The target is an HTH LytTR-type domain-containing protein.

Target sequence: MESINLENNLKLSFEKLPHTIRLIISKTDEEWVCKKETLKKLFEFVNIDQAHVFRGRLQLIKIDDRITIQIKNENISTISAKTFKEVLNKLK

Starting antibody Fv, with VH and VL each numbered sequentially: VH: EVQLVQSGAEVKKPGSSVKVSCKASGYTFTDDETSWVRQAPGQGLEWMGEIDHDDGTTYYAQKFQGRVTITADESTSTAYMELSSLRSEDTAVYYCARITYIGNGNIWYWGQGTLVTVSS VL: NFMLTQPHSVSESPGKTVTISCTRSSGSIDEAPVQWYQQRPGSAPTTVIYRDDNRLSGVPDRFSGSIDSSSNSASLTISGLKTEDEADYYCQSFRISRQREVFGGGTKLTVL

Structure prediction before any mutation:
């Protein structure tokens, strides 16, 4: 399971499933929220200048080189698109 | 304009189940959530659970875990809440609310409420 | 989990200003946005304020919301009170770590 450390001891984790990747926001191993998407669509998201994946409680919004993570429309953290893409490459 | 129409009032016996429907009309956003909130006579609002329509994920208040089931049918823009093993303390008005994330977000649009009376 | 504590009731005369408080018991009021709902007797709640201080379309500008981080509270202020403002008012917020909604106990506003 690959992960990215976020602000405030939060973590974005990537669990590989047979046909999808499960993205998990957690704090100190306590899962807050998760969403599933195909690796293909996650690569499409990260390679577009302006993109939006997950449109419910958990949202990922990409503007240029930055990906903002939102829960209930609140900004939780922002990560670089480069870091996100490096993790996706490990899940190939 | 979003309108939420809930199913009609019900009278139930203890130990039975009730299923309340909540249909959105006007604009329907599959990216919204539906929340379920009840209000016992003379009491405040009590959150029961929610469904994220983006992927069907449900969240339940601990008090109702194991007794409540929230579902949705995207093709009809309808959410459902089923409460099982009913007791007299479950007598309340049950509200659905749509939580929209479009624009500024966190806007709740409330249904009219459904009175469920549990009596022997 | 946390609680949102509101006064049980407030009253004021027409034309005056009232403020209804909403104090969070643990964790920061800034963790998640605060909403305010109006509920008239026999009716469903309706949104008045969302995301701390935004009025829903059609809500008079005499309604305003605010956050006071130092007292860990939110407030709903209604100026120029009218008899039609007589209702129950609820604040609501969200506990991110538990993924749950939290409602305040409600405040009965009487306009005398």
């Amino acid at each position: 399971m690959e992960s990215i450390n976020l602000e405030n001891n939060l973590k974005l984790s990537f669990e590989k499933l047979p046909h999808t990747i499960r993205l998990i926001i957690s704090k100190t191993d306590e899962e807050w929220v998760c969403k599933k998407e195909t690796l293909k669509k996650l690569f499409e998201f990260v390679n577009i200048d302006q993109a939006h994946v997950f449109r419910g409680r958990l949202q990922l919004i990409k503007i240029d080189d930055r990906i903002t993570i939102q829960i209930k429309n609140e900004n939780i953290s922002t990560i670089s698109a480069k870091t996100f893409k490096e993790v996706l490459n490990k899940l190939k | 304009e979003v309108q939420l129409v809930q199913s009609g009032a019900e009278v139930k016996k203890p130990g039975s189940s009730v299923k309340v429907s909540c249909k959105a009309s006007g604009y329907t956003f599959t990216d919204d959530e539906t929340s379920w909130v009840r209000q016992a006579p003379g009491q405040g609002l009590e959150w029961m659970g929610e469904i994220d329509h983006d992927d069907g994920t449900t969240y339940y208040a601990q008090k109702f875990q194991g007794r409540v089931t929230i579902t949705a049918d995207e093709s009809t823009s309808t959410a459902y809440m089923e409460l099982s093993s009913l007791r007299s303390e479950d007598t309340a008005v049950y509200y659905c609310a749509r939580i929209t994330y479009i624009g500024n977000g966190n806007i709740w649009y409330w249904g009219q409420g459904t009175l469920v009376t549990v009596s022997s | 989990n946390f609680m949102l504590t509101q006064p049980h009731s407030v009253s004021e005369s027409p034309g005056k200003t009232v403020t209804i408080s909403c104090t969070r018991s643990s964790g920061s009021i800034d963790e998640a946005p605060v909403q305010w709902y109006q509920q008239r007797p026999g009716s469903a709640p309706t949104t008045v304020i969302y995301r701390d201080d935004n009025r829903l379309s059609g809500v008079p500008d005499r309604f305003s919301g605010s956050i006071d981080s130092s007292s860990n509270s939110a407030s709903l202020t209604i100026s120029g009170l009218k008899t039609e403002d007589e209702a129950d008012y609820y604040c609501q917020s969200f506990r991110i770590s538990r993924q749950r909604e939290v409602f305040g106990g409600g405040t009965k506003l009487t306009v005398l």

The structures and binding effects described here, however plausible, are computed predictions and have not been measured.

Does E to L at position 101 of VL improve predicted binding over the starting design, which serves as the reference?

Prediction: No, it is a regression. VL E101, in CDR-L3, forms a salt bridge with target K72. Leucine has no charge to offer the lysine, which may account for the loss, although the new complex cannot be modelled with confidence. Glutamate stays.

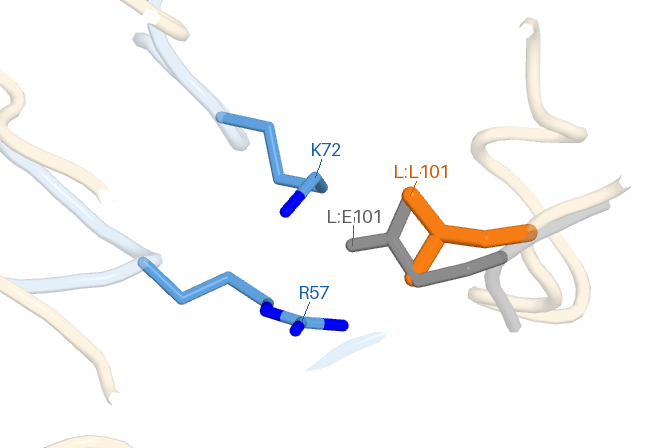
E to L at VL position 101, with the old side chain in gray, the new one in orange, and target R57 and K72 in blue. Throughout, dashed lines are the polar contacts of just the one model drawn; only those that persist from model to model count as bonds in the text.

Is F to R at position 94 of VL expected to be a gain-of-affinity substitution?

Prediction: No, it sharply reduces modelled affinity. VL F94, also in CDR-L3, rests against target K72. No reliable pose emerges for the arginine design, but trading an aromatic surface for a positive charge beside a lysine is plausibly unfavorable. The reference stands.

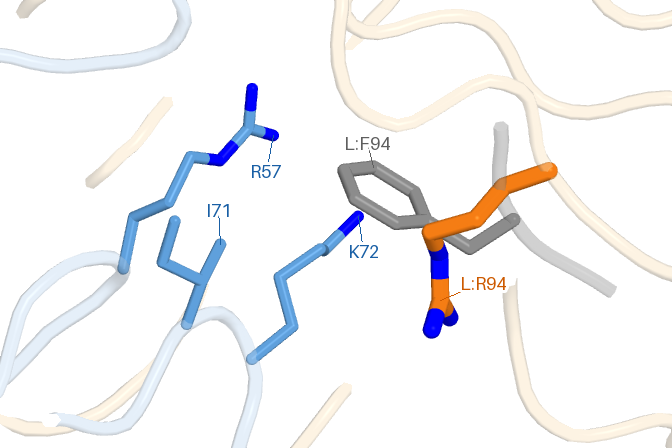
F to R at VL position 94, with target R57, I71 and K72.

Does Y to W at position 101 of VH give better predicted affinity than the reference has?

Prediction: No, far poorer. From CDR-H3, VH Y101 lies against target G56, R57, K72 and N73 and hydrogen bonds to K72. Tryptophan is larger and lacks the hydroxyl, so it may not fit this site, though the resulting structure is too uncertain to show it. Tyrosine is kept.

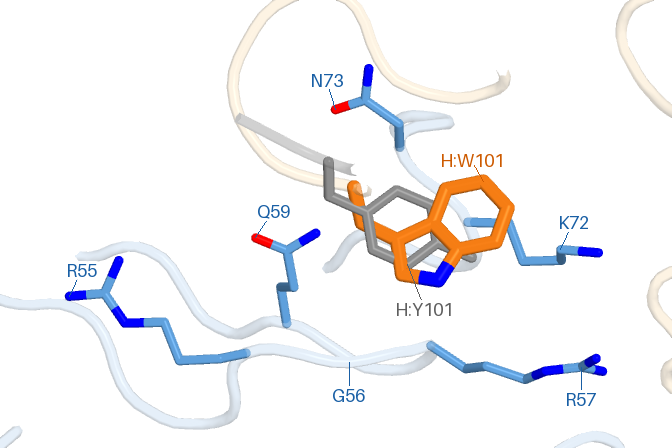
Y to W at VH position 101, with target G56, R57, K72 and N73 among the residues drawn.

What is the computed effect on binding of E to W at position 101 of VL?

Prediction: Negative, and strongly so. The acid that pairs with target K72 is again removed, and again the binder cannot be placed reliably. Tryptophan fares worse than leucine does, suggesting that bulk adds to the cost of losing the charge. The design is set aside.

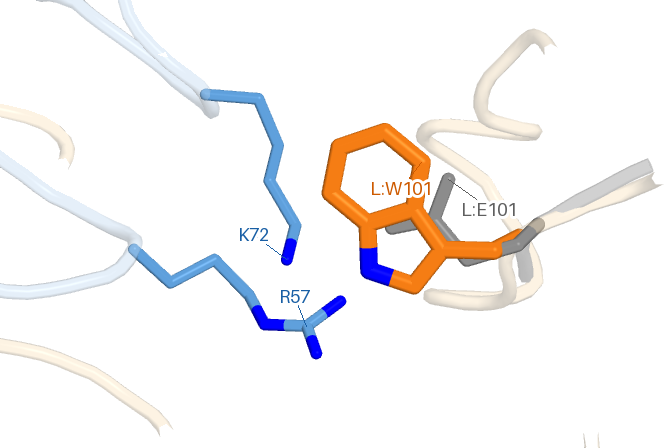
E to W at VL position 101, with target R57 and K72.

Is the design with P to K at position 33 of VL expected to bind the target worse?

Prediction: No, better. VL P33, in CDR-L1, sits against target E74, whereas the lysine hydrogen bonds to E74 through its own backbone. Proline has no backbone NH to donate, so the benefit may owe more to the main chain than to the new charge.

Elsewhere, the VH T100 backbone bonds to target N73, VL A32 meets target E74, and VL I96 reaches target I76. The salt bridge from VL R51 to target E74 and the bond from VH D54 to the target R55 backbone are lost. This design becomes the reference.

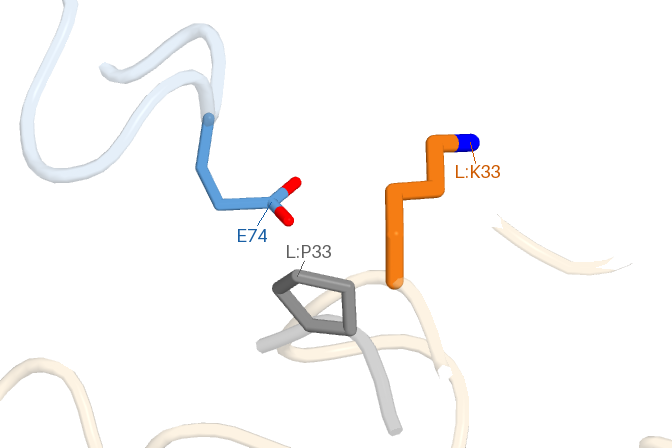
P to K at VL position 33, with target E74.

Is E to A at position 101 of VL tolerated without loss of predicted affinity?

Prediction: No, affinity is lost. The salt bridge to target K72 disappears, and alanine makes no lasting contact. VH Y101 and VL F94 also come away from target R57, though contacts with target E74 and W32 are gained. Since small, medium and large nonpolar replacements all fall short, the charge itself probably matters. The reference keeps its glutamate.

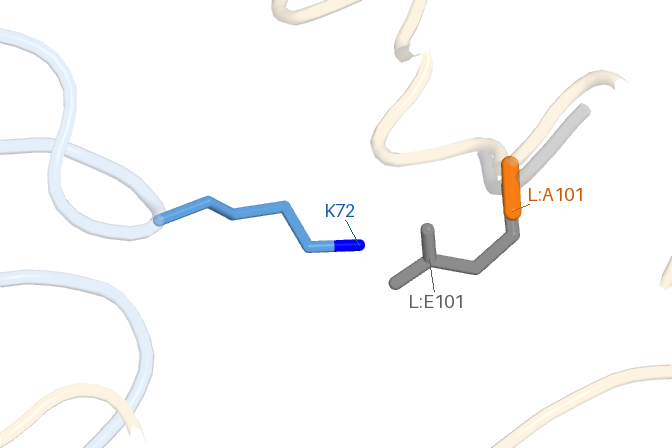
E to A at VL position 101, with target K72.

Does T to V at position 100 of VH represent an improvement in modelled binding?

Prediction: No, a large regression. VH T100, in CDR-H3, hydrogen bonds through its backbone to target N73. Valine holds no steady contact, and neighboring VH Y101 loses its packing on target R57. The side chains are similar in shape, so the threonine hydroxyl may help set the loop's conformation. Threonine is retained.

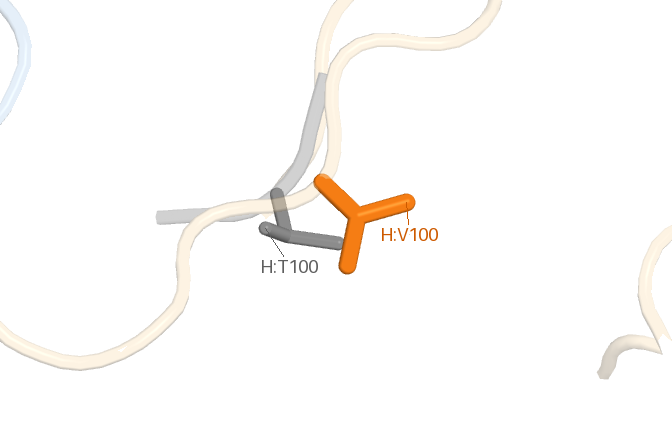
T to V at VH position 100, with no target residue near enough to draw.

Is E to Q at position 33 of VH predicted to be a gain-of-affinity substitution?

Prediction: No, it reduces affinity. VH E33, in CDR-H1, forms salt bridges with target R57 and K72. Glutamine only grazes target R55 and G56, and the bond from VH T100 to target N73 goes too. With size nearly unchanged, the missing negative charge is the likely cause. The substitution is dropped.

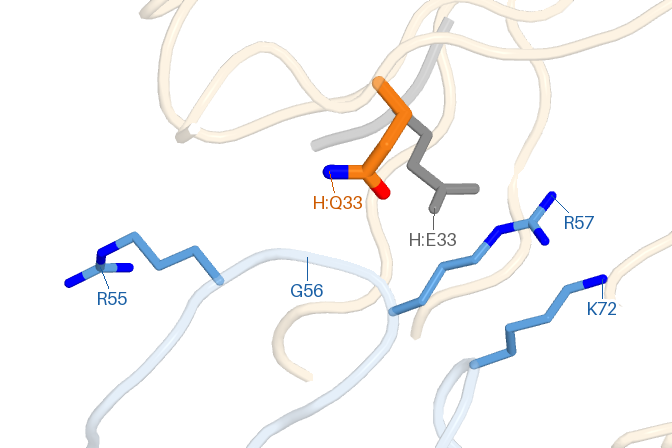
E to Q at VH position 33, with target R55, G56, R57 and K72.

Does Q to W at position 99 of VL give better computed affinity than the reference has?

Prediction: No, much poorer. VL Q99, in CDR-L3, touches target V33 and hydrogen bonds to target R57 through both backbone and side chain. Tryptophan spreads over target W32, V33, R57, I71 and K72 and bonds to the W32 backbone. However, its hydrogen bonding to R57 is absent, and VH E33 loses its salt bridge with target K72. The broader packing apparently cannot repay the disturbance to these polar pairings, and glutamine stays.

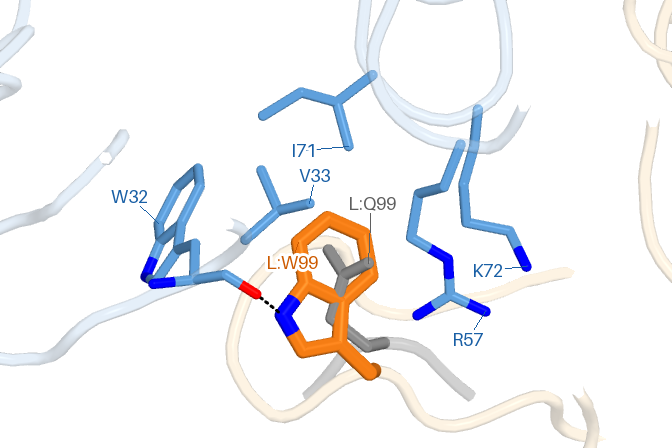
Q to W at VL position 99, with target W32, V33, R57, I71 and K72.

How is G to Y at position 105 of VH expected to affect binding?

Prediction: Neutral. Glycine and tyrosine alike only brush target N73 from this CDR-H3 position. There seems to be room for a ring but little for it to grip. The reference is unchanged.

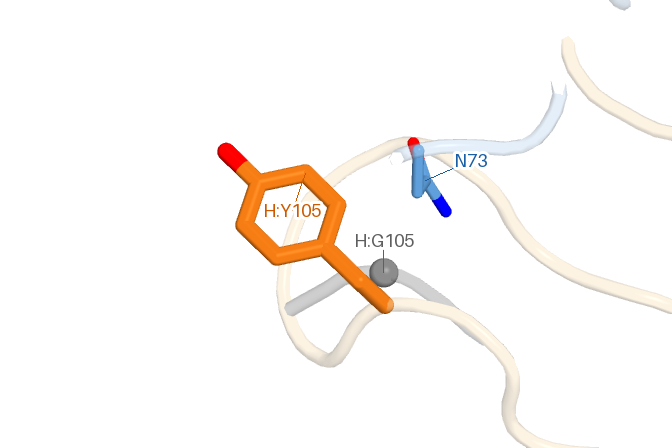
G to Y at VH position 105, with target N73.

Is the design with E to Y at position 50 of VH predicted to bind worse?

Prediction: Yes, far worse. VH E50, in CDR-H2, pairs with the charges of target R57 and K72, while tyrosine merely leans on R57. VH E33 also loses its bridge to target K72, and VH D52 lets go of target G56 and the R57 backbone. Despite some gains elsewhere, a bulky neutral ring appears to disrupt the acidic cluster. Glutamate is kept.

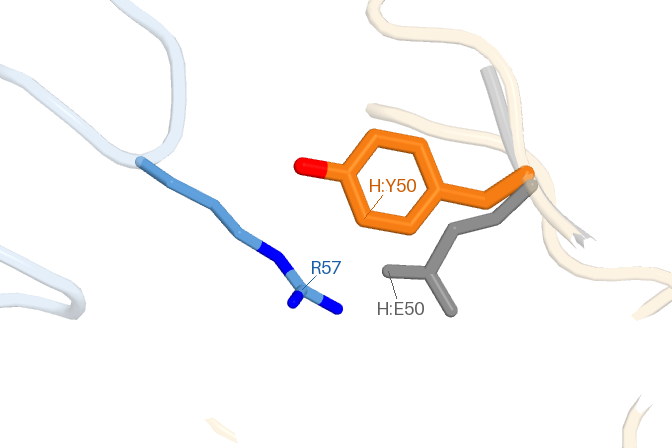
E to Y at VH position 50, with target R57 and the old binder overlaid on the new pose.

Is N to L at position 106 of VH tolerated without loss of modelled affinity?

Prediction: Yes, with affinity about unchanged. In the reference, VH N106 of CDR-H3 has only glancing contact with target K72 and N73, and leucine settles against K72. Nearby, VH G105 replaces VH T100 in bonding to target N73, and VL R51 engages target E74 as VL A32 and K33 lose contacts there. These exchanges may roughly cancel. The substitution is not carried forward.

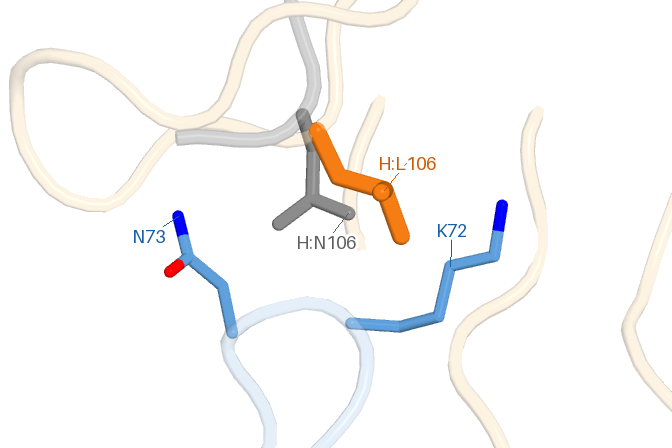
N to L at VH position 106, with target K72 and N73.

Does I to T at position 102 of VH represent an improvement in predicted binding?

Prediction: Yes, an improvement. VH I102, in CDR-H3, scarcely reaches target H52, R55 and Q59, and threonine has no persistent contact, so the contacts do not explain the gain. A smaller, polar residue may simply suit a position that the target does little to bury. This design is the new reference.

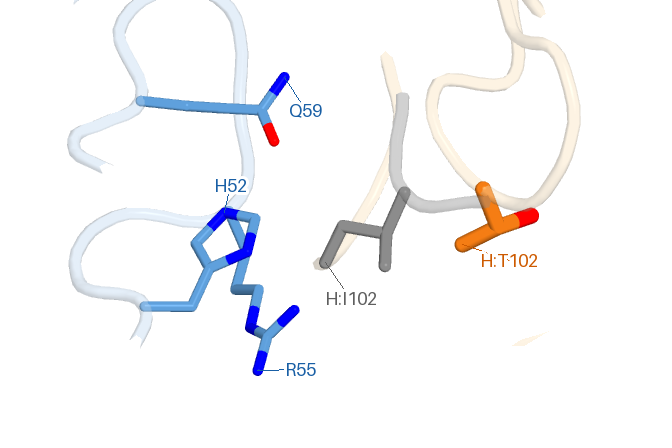
I to T at VH position 102, with target H52, R55 and Q59.

Is D to K at position 52 of VH computed to be a gain-of-affinity substitution?

Prediction: Yes, modelled affinity improves greatly. VH D52, in CDR-H2, forms a salt bridge with target K35, touches target G56 and bonds to the target R57 backbone. Lysine instead lies along target V33 and R57 and hydrogen bonds to the backbone of target C34, in a strand.

VH D31 now pairs with target K35 and meets G56, and VH Y59 bonds to the target W32 backbone, while VH D54 and D55 give up some packing. Lysine's reach and hydrogen-bonding tip probably let it engage the strand while other acids attend to target K35. This design takes over as the reference.

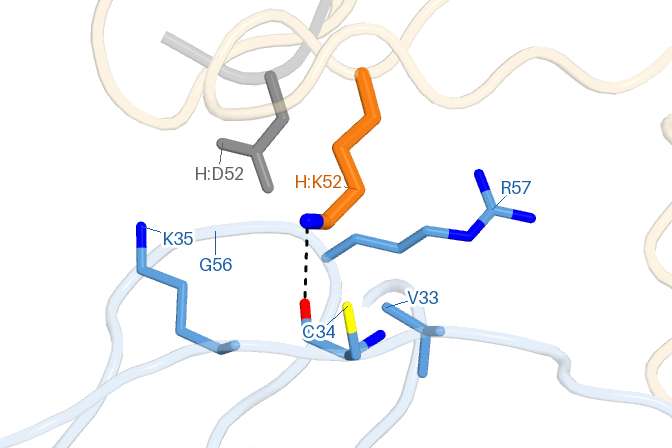
D to K at VH position 52, with target V33, C34, K35, G56 and R57.

Does K to L at position 52 of VH give better expected affinity than the reference has?

Prediction: No, far poorer. Leucine still contacts target R57 but loses V33 and the bond to the C34 backbone. The bridge from VH D31 to target K35 and the bond from VH Y59 to target R57 also vanish. Added packing elsewhere does not seem to compensate, which suggests that lysine's length and amino group matter. Lysine remains.

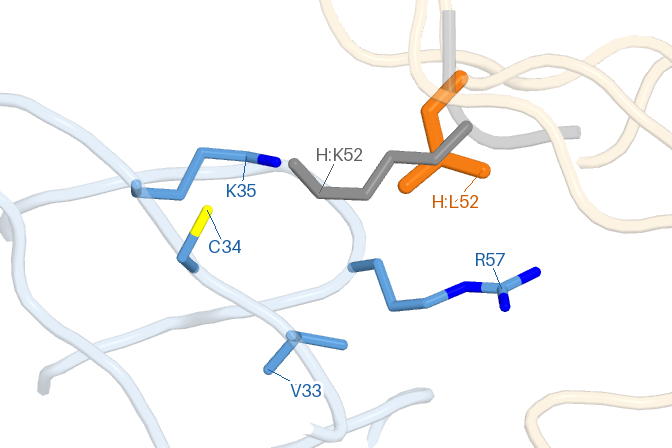
K to L at VH position 52, with target V33, C34, K35 and R57.

What is the predicted effect on binding of F to Q at position 94 of VL?

Prediction: Negative. In the reference, VL F94 presses against target I71 and K72. Glutamine keeps contact with K72 and hydrogen bonds to its side chain and backbone, but leaves I71. VH E33 loses its bridge to target K72, and VL I96 parts from target I76. Together with the arginine result, this points to a preference for a nonpolar ring over a polar side chain. Phenylalanine stays.

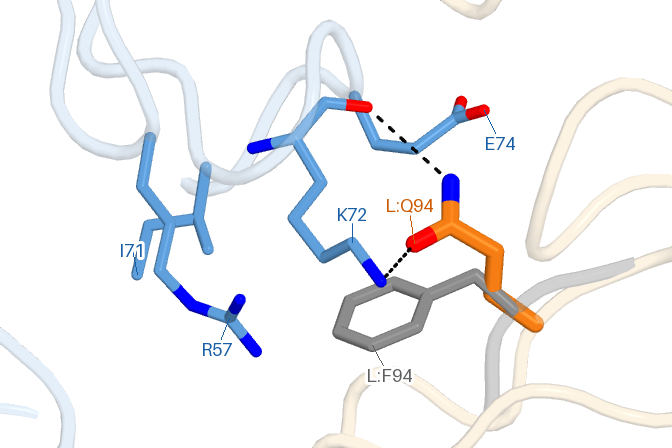
F to Q at VL position 94, with target R57, I71, K72 and E74.

Is the design with S to T at position 97 of VL expected to bind worse?

Prediction: No, about equally. Either residue at this CDR-L3 position only skims target K27 and W32, so the extra methyl group appears to meet little at the rim of the interface. The reference keeps serine.

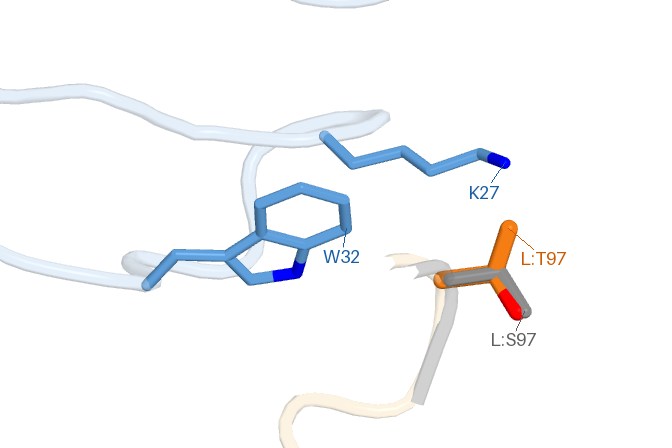
S to T at VL position 97, with target K27 and W32.

The best design overall combines P to K at position 33 of VL, I to T at position 102 of VH and D to K at position 52 of VH. It is predicted to bind far better than the starting design, and its interface is modelled with confidence.

Final sequence: VH: EVQLVQSGAEVKKPGSSVKVSCKASGYTFTDDETSWVRQAPGQGLEWMGEIKHDDGTTYYAQKFQGRVTITADESTSTAYMELSSLRSEDTAVYYCARITYTGNGNIWYWGQGTLVTVSS VL: NFMLTQPHSVSESPGKTVTISCTRSSGSIDEAKVQWYQQRPGSAPTTVIYRDDNRLSGVPDRFSGSIDSSSNSASLTISGLKTEDEADYYCQSFRISRQREVFGGGTKLTVL

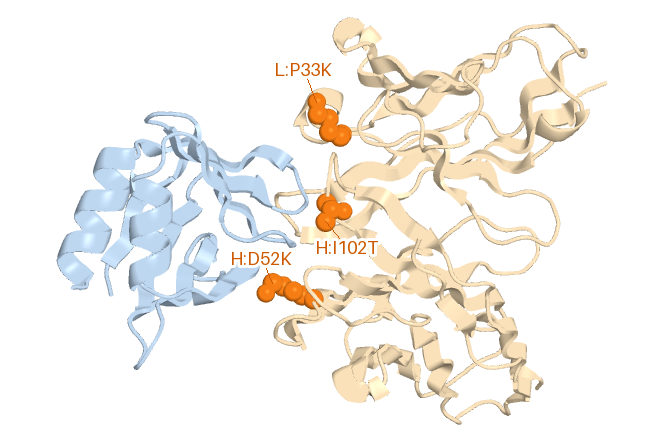
The whole final complex, with the target in pale blue, the binder in pale orange and the side chains that differ from the start as orange spheres.

The predictions favor a binder that meets target R57 and K72 with acids: glutamates at VH 33 and VH 50 for both, and at VL 101 for K72. Around these, they favor tyrosine at VH 101 and phenylalanine at VL 94 for packing, glutamine at VL 99 to hydrogen bond with target R57, and threonine at VH 100, perhaps to shape the loop. Modelled binding gains from lysine at VH 52, which reaches target V33 and the C34 backbone, from lysine at VL 33, whose backbone bonds to target E74, and from the small, polar threonine at VH 102.

The changes to avoid, by these predictions, are neutralizing the central glutamates, crowding that region with tryptophan, putting arginine or glutamine at VL 94, and replacing the lysine at VH 52 with a shorter nonpolar residue. VH 105, VH 106 and VL 97 accept the substitutions tried without benefit. Extra contacts do not appear to pay when they come at the expense of the salt bridges to target R57 and K72.